User: A tryptophan lies on the target strand that my 64-residue minibinder pairs with, in a site that also includes a helix and an acidic loop. The target is a Cellvibrio protein containing a regulator of ribonuclease activity B domain.

Target: MEFPNDDDGGLLQMLHEHGIDLTAPMDLEFGVHCPDEATALQIETALQAAGYKAHALYDEGDLEEGEVMTAENEESWPFWAVVVFINMVPEYHEIQRIQAHLNELAGPLGGKSDGWGAVIE

Starting binder: LRIRFEVRNGLVQVIPLPGATDAEFERVVRTVYRPFAPDDSRRVRRGSRRASERQARILALRRR

The predicted pose of the binder on its target:
């Protein structure tokens, strides 16, 4: 199975290579990065009004004890997020459409769609 | 086996969650990060206790 050569296609390829049936619905988690708590709560409300199952969450990040925020470890910084839960067939164009829609709703409020993922058990 | 697969911030990542053994994590990494793909282009990291607790909170939110 061939996937587009971008971040979303790469994740789908990894899931496929791990043996996941990409033709069946699965639980996906989409993220929205927010600059602060007030923004996250506004975006949570806006996404819920649009019909999404969305919840604001403070992500404490992954910095080690004593470690400081630098440009090199930005991926580990704490931040406010809105997590969006969708059970769906993980089809590439739908994943793209959902991320674009989240950006459309969150962007005017200061948020930004921040990828997606799934837990496999 | 509990593994989170994600793309965030332009990176595709594989994060083992609590309960994953080192052997299971290494097997997943070999499966999804093929030997000829550079590790630097796909960041792979072991989930921390904090990441595990975060994912537990995320899953609890989904069940509400």
């Amino acid at each position: 199975m061939e996937f587009p050569n971008d971040d979303d296609g790469g994740l789908l390829q990894m899931l496929h290579e791990h043996g996941i049936d990409l033709t069946a619905p699965m639980d996906l988690e989409f993220g929205v990065h927010c600059p602060d708590e007030a923004t996250a709560l506004q975006i949570e409300t806006a996404l819920q009004a649009a019909g999404y199952k969305a919840h604001a969450l403070y992500d404490e990040g992954d910095l080690e004890e004593g470690e400081v925020m630098t440009a090199e470890n930005e991926e580990s910084w704490p931040f406010w997020a809105v997590v969006v839960f969708i059970n769906m067939v993980p089809e590439y164009h739908e994943i793209q459409r959902i991320q674009a829609h989240l950006n459309e709703l969150a962007g005017p409020l200061g948020g930004k769609s921040d990828g997606w993922g799934a837990v496999i058990e | 086996l509990r593994i989170r697969f994600e793309v965030r911030n332009g990176l595709v990542q594989v994060i083992p969650l609590p309960g994953a053994t080192d052997a299971e994590f290494e097997r997943v990494v070999r499966t999804v990060y093929r030997p000829f793909a550079p590790d630097d282009s796909r960041r792979v990291r072991r989930g921390s206790r904090r990441a595990s607790e975060r994912q537990a909170r995320i899953l609890a939110l989904r069940r509400r």

Call the best design so far the template. Binder L1 only grazes target I120 and E121, and P35, in the first helix, has no steady partner. Does L1M/P35I compromise binding?

Reply: All structures and binding effects here come from computer prediction, not laboratory measurement. No, it is a large predicted improvement and becomes the template. M1 rests against target H18 and I120 and hydrogen-bonds with E121's backbone, while I35 covers target G10, Q13 and M14. Added nonpolar contact probably helps, though neither change is isolated.

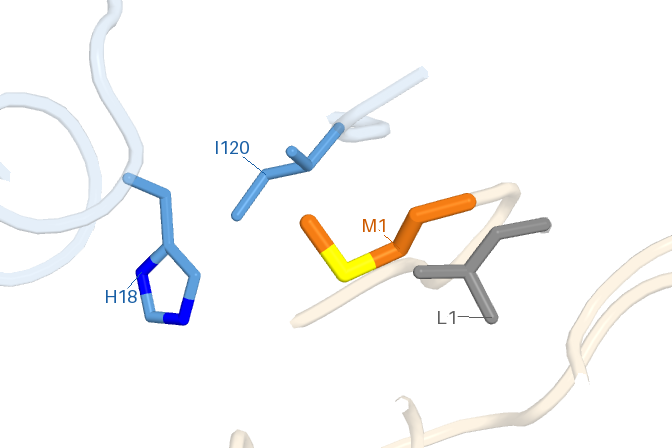
L1M beside target H18 and I120, with the old side chain gray, the new one orange and target residues blue. In every panel, a dashed line is a polar contact in that particular model; the discussion ignores those that don't recur across predictions.

User: Binder F5, on the first strand, touches target L11, M14, L15 and I120. Is the F5I variant a better binder?

Reply: Yes, it is predicted to be better, and becomes the template. I5 keeps those contacts except L15, plus its backbone bond to target A118. A smaller, strand-favoring side chain may fit this hydrophobic patch more easily.

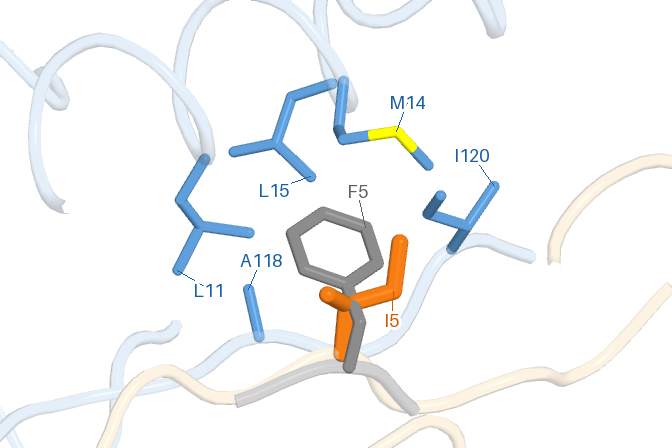
F5I with target L11, M14, L15, A118 and I120.

User: Binder T31 touches target M14, and I35 touches target G10, Q13 and M14. What does T31A/I35L do?

Reply: Nothing notable; predicted binding holds steady and the template stays. Both new residues still meet target M14, which may suffice even though L35 misses target G10.

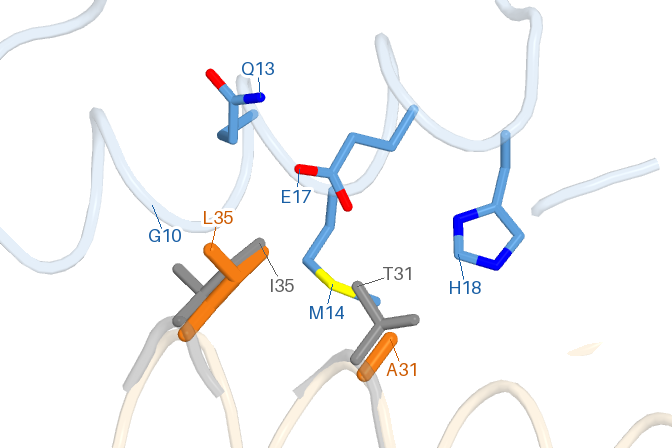
T31A/I35L with target G10, Q13, M14, E17 and H18.

User: Binder R54, in the second helix, forms salt bridges with target D59 and D62. Would R54Y raise or lower binding?

Reply: It is expected to lower it, so R54 stays. The tyrosine finds no steady contact, and a rigid ring may suit this acidic stretch poorly.

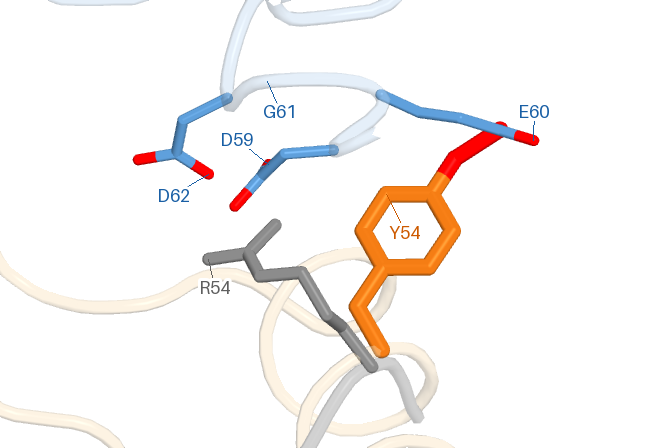
R54Y with target D59, E60, G61 and D62.

User: Binder loop residue N9 just brushes target D114. Does N9L compromise binding?

Reply: No, in the prediction it matches the template, which stays. L9 leans on target D114 and their backbones hydrogen-bond, without evident benefit.

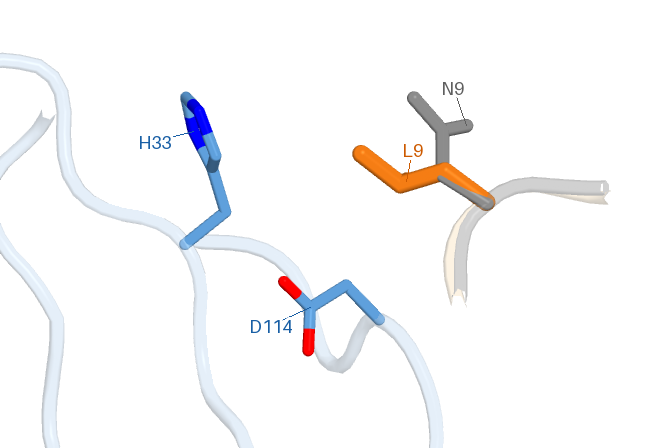
N9L with target H33 and D114.

User: Binder R8 pairs with target D114, and R50 hydrogen-bonds to the backbone of target G61 and L63. Is R8W/R50N a better binder?

Reply: No, they are predicted to be on par, so neither change is kept. W8 lies against target F30, G31 and V83, while N50 retains only the G61 bond. New packing may offset the lost polar contacts.

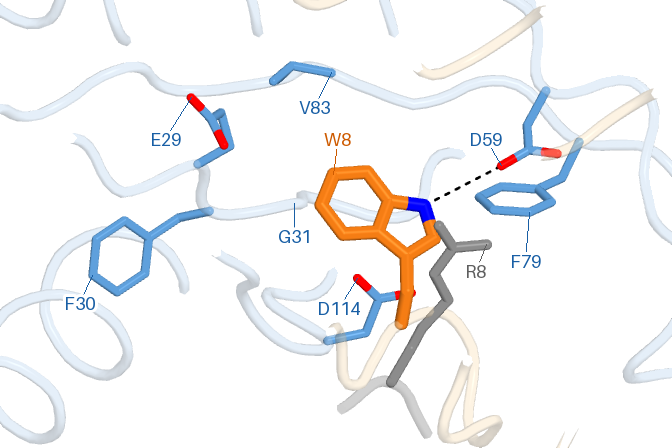
R8W with target F30, G31, V83 and D114.

User: What does R54L do, replacing the binder's bridges to target D59 and D62?

Reply: Computed binding holds steady, and the template is unchanged. Leucine still rests on target D59. The salt bridges therefore look dispensable, and tyrosine's trouble may be shape more than lost charge.

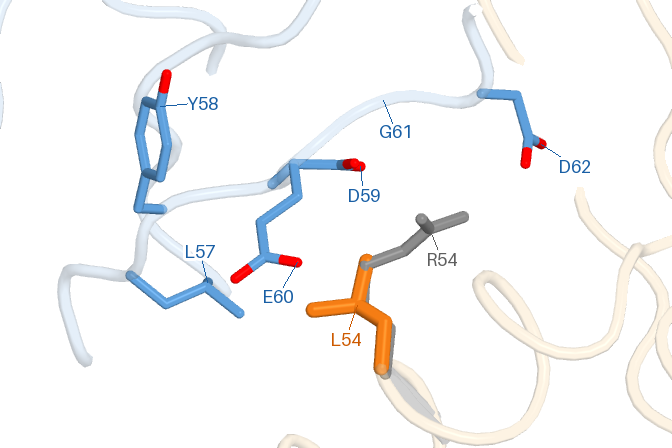
R54L with target L57 through D62.

User: Binder R50, in the second helix, bonds to the backbone of target G61 and L63. Would R50M raise or lower binding?

Reply: Neither, by the prediction, so R50 stays. Methionine trades those bonds for contact with target E60, suggesting they are replaceable.

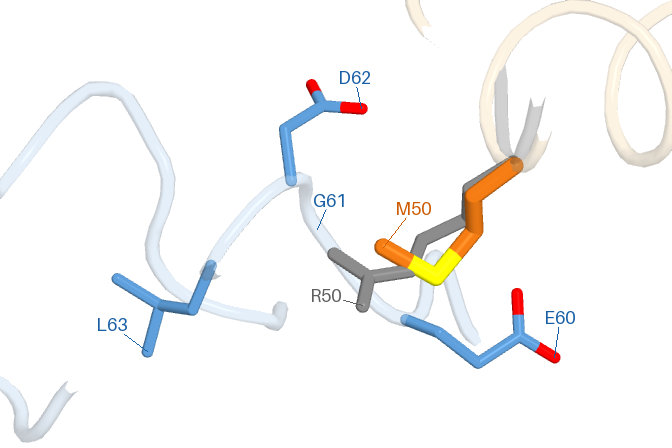
R50M with target E60, G61, D62 and L63.

User: Binder R4 forms a salt bridge with target E29 and touches G117 and V119, while binder A51 hardly reaches target D62. Does R4F/A51K compromise binding?

Reply: No, modelled binding matches the template, which stays. F4 spreads over target E29, G117, A118 and V119. K51 bridges to target D62 as binder R54 loses that bridge, so gains and losses may cancel.

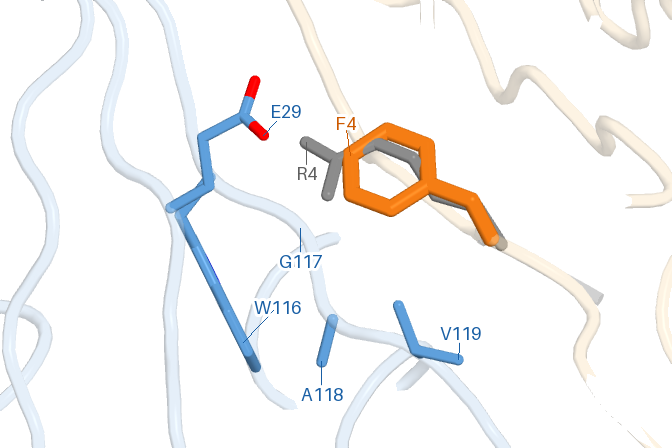
R4F with target E29 and W116 through V119.

User: Binder I3 pairs with target I120's backbone, and E6 skims target L11, W116 and G117. Binder V32 touches target M14, and F36 touches target D7, G10, L11 and M14. Is I3Y/E6P/V32L/F36Y a better binder?

Reply: No, it is predicted to be far poorer and is dropped. No reliable bound arrangement emerges, so its contacts are unknown. Proline lacks a backbone NH and may disrupt the strand, while larger side chains may crowd the interface, but no single change can be blamed.

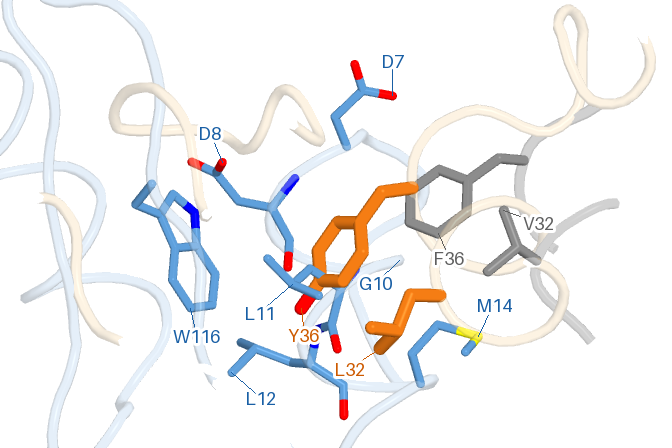
V32L and F36Y, laid onto the earlier design's pose, with target D7, G10, L11 and M14.

User: Binder I3 and I5 pair with target I120 and A118, and binder A37 has no steady contact. Binder L61 touches target H55 and F85. What does I3L/I5L/A37G/L61R do?

Reply: It greatly weakens predicted binding, so the template stands. The leucines preserve the strand contacts, but R61 loses target F85, and binder F36 leaves target L11 and M14. Glycine may loosen the helix, and arginine may suit the aromatic patch poorly, though these effects cannot be separated.

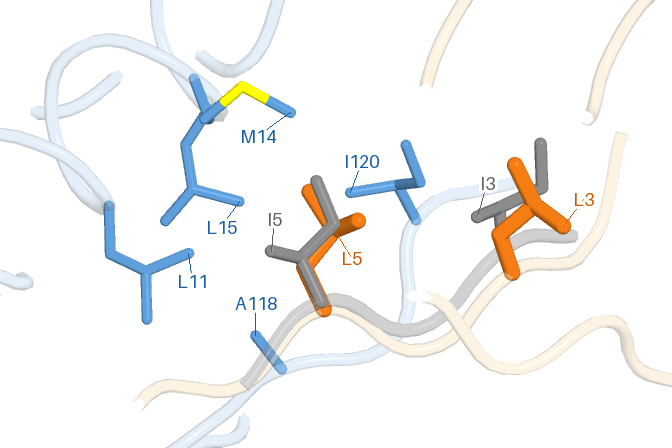
I3L and I5L with target L11, M14, L15, A118 and I120.

User: Binder V32 touches target M14, and R54 bridges to target D59 and D62. Would V32A/R54E raise or lower binding?

Reply: Lower it, the prediction says, so it is set aside. A32 still meets target M14, but E54 sits near the similarly negative target E60, and binder I58 loses target V83 and F85. Repulsion is a plausible cause, though not isolated.

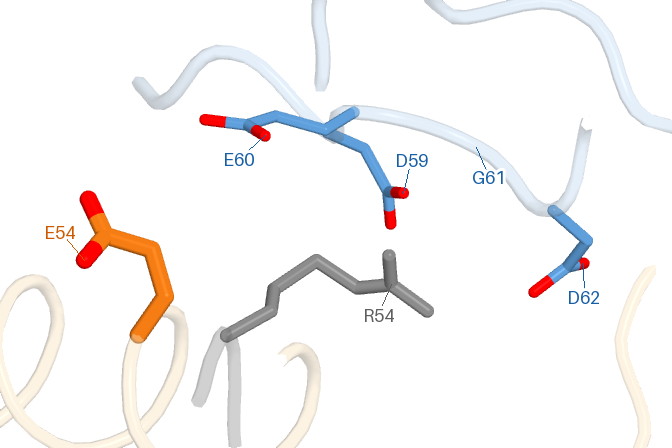
R54E with target D59, E60, G61 and D62.

User: Binder I3 pairs with target I120, and R54 has those same bridges. Does I3A/R54Y compromise binding?

Reply: Yes, the predicted loss is large, and the template stays. A3 keeps the backbone bond and Y54 touches target L57 and D59, but binder I5 loses target I120. Since R54Y alone costs less, I3A probably adds harm, perhaps by destabilizing the strand.

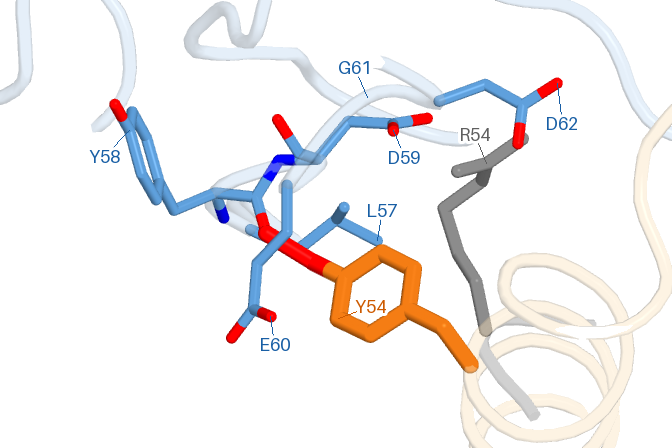
R54Y with target L57 through D62.

User: Binder R4 bridges to target E29, V32 and I35 both touch target M14, and binder loop residue R42 has no steady partner. Is R4F/V32A/I35V/R42Y a better binder?

Reply: Yes, it is predicted to bind better and becomes the template. F4 covers target E29 and G117 through V119, A32 and V35 retain their helix contacts, and Y42 packs and hydrogen-bonds with target D7. Binder I5, R27 and V28 gain target L15, H18 and I120, respectively. Smaller helix residues may let the surfaces settle together, but the credit belongs to the combination.

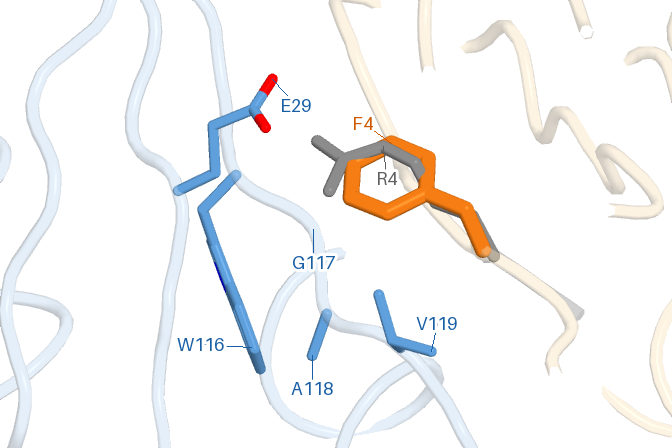
R4F with target E29 and W116 through V119.

User: Binder T31 touches target M14 and H18, V35 touches target G10, Q13 and M14, and Y42 holds target D7. Binder I58 covers target L57, V83 and F85. What does T31S/V35I/Y42R/I58V do?

Reply: Nothing notable to computed binding, so the template remains. S31 and I35 keep their contacts, R42 releases target D7, and V58 loses only target L57. The tyrosine's bonds thus appear nonessential in this setting.

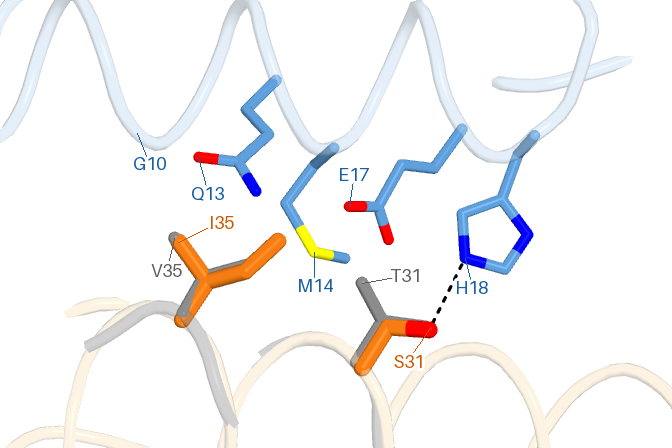
T31S and V35I with target G10, Q13, M14, E17 and H18.

User: Binder R57 bridges to target E60, and terminal R64 makes a backbone hydrogen bond with target K53. Would R57V/R64Q raise or lower binding?

Reply: It is expected to lower it, so both arginines stay. V57 has no stable partner, and Q64 scarcely reaches target K53. Losing those contacts, or positive charge near an acidic target, may explain it.

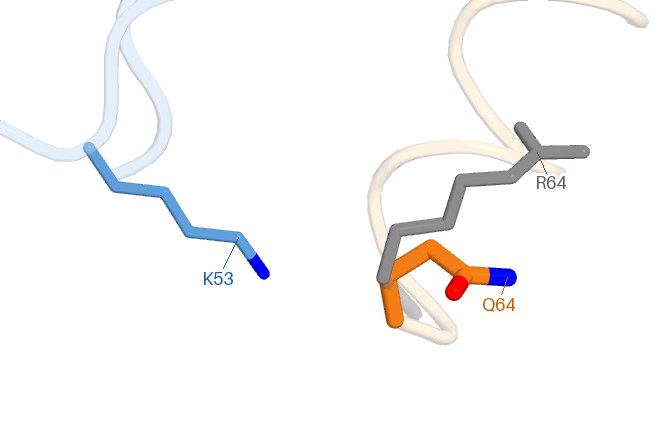
R64Q with target K53.

User: Binder M1 touches target I120, and F4 covers target E29 and G117 through V119. Does M1L/F4R compromise binding?

Reply: Yes, predicted binding falls, and the template stays. L1 still meets target I120, and R4 regains the bridge to target E29 but misses A118. Binder I5 and V28 also lose target L15 and I120. Packing may outweigh that salt bridge, though either change could be responsible.

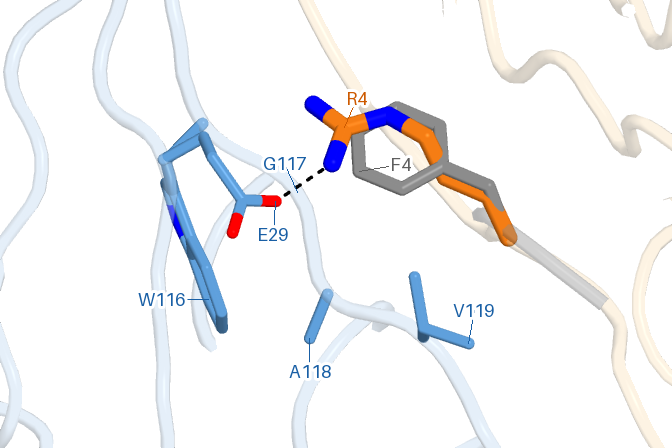
F4R with target E29 and W116 through V119.

User: Which variant ranks highest, and what does this target want?

Reply: The variant carrying L1M/R4F/F5I/V32A/P35V/R42Y is predicted to bind far better than the start, with a confidently modelled interface.

Its sequence: MRIFIEVRNGLVQVIPLPGATDAEFERVVRTAYRVFAPDDSYRVRRGSRRASERQARILALRRR

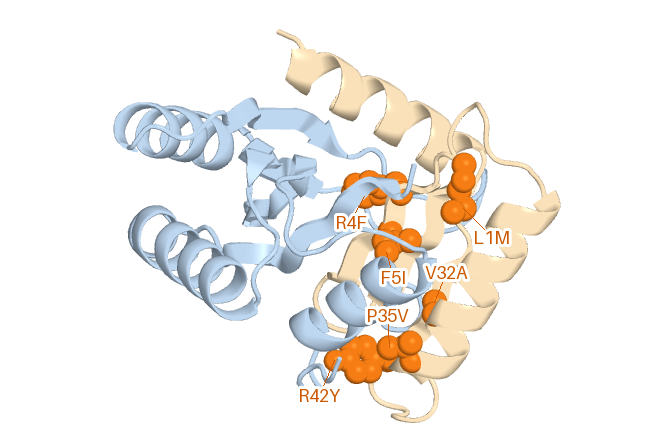
The whole complex, target pale blue and binder pale orange, with side chains that differ from the start as orange spheres.

The predictions favor a binder strand whose positions 3, 5 and 7 pair with the backbones of target I120, A118 and W116. Isoleucine suits 3 and 5, with methionine at 1 and phenylalanine at 4 supported in combination. Along the first helix, they favor compact residues at 31 and 32 and hydrophobic ones at 35 and 36, gathered around target M14.

In the second helix, they favor aliphatic residues at 58 and 61 against target F85, arginine or leucine at 54, and keeping the pair R57 and R64. Binder positions 8, 9 and 50 appear tolerant. The predictions argue against tyrosine at 54 and, less certainly because the changes come in groups, against glutamate at 54, alanine at 3, proline at 6, glycine at 37 and arginine at 61.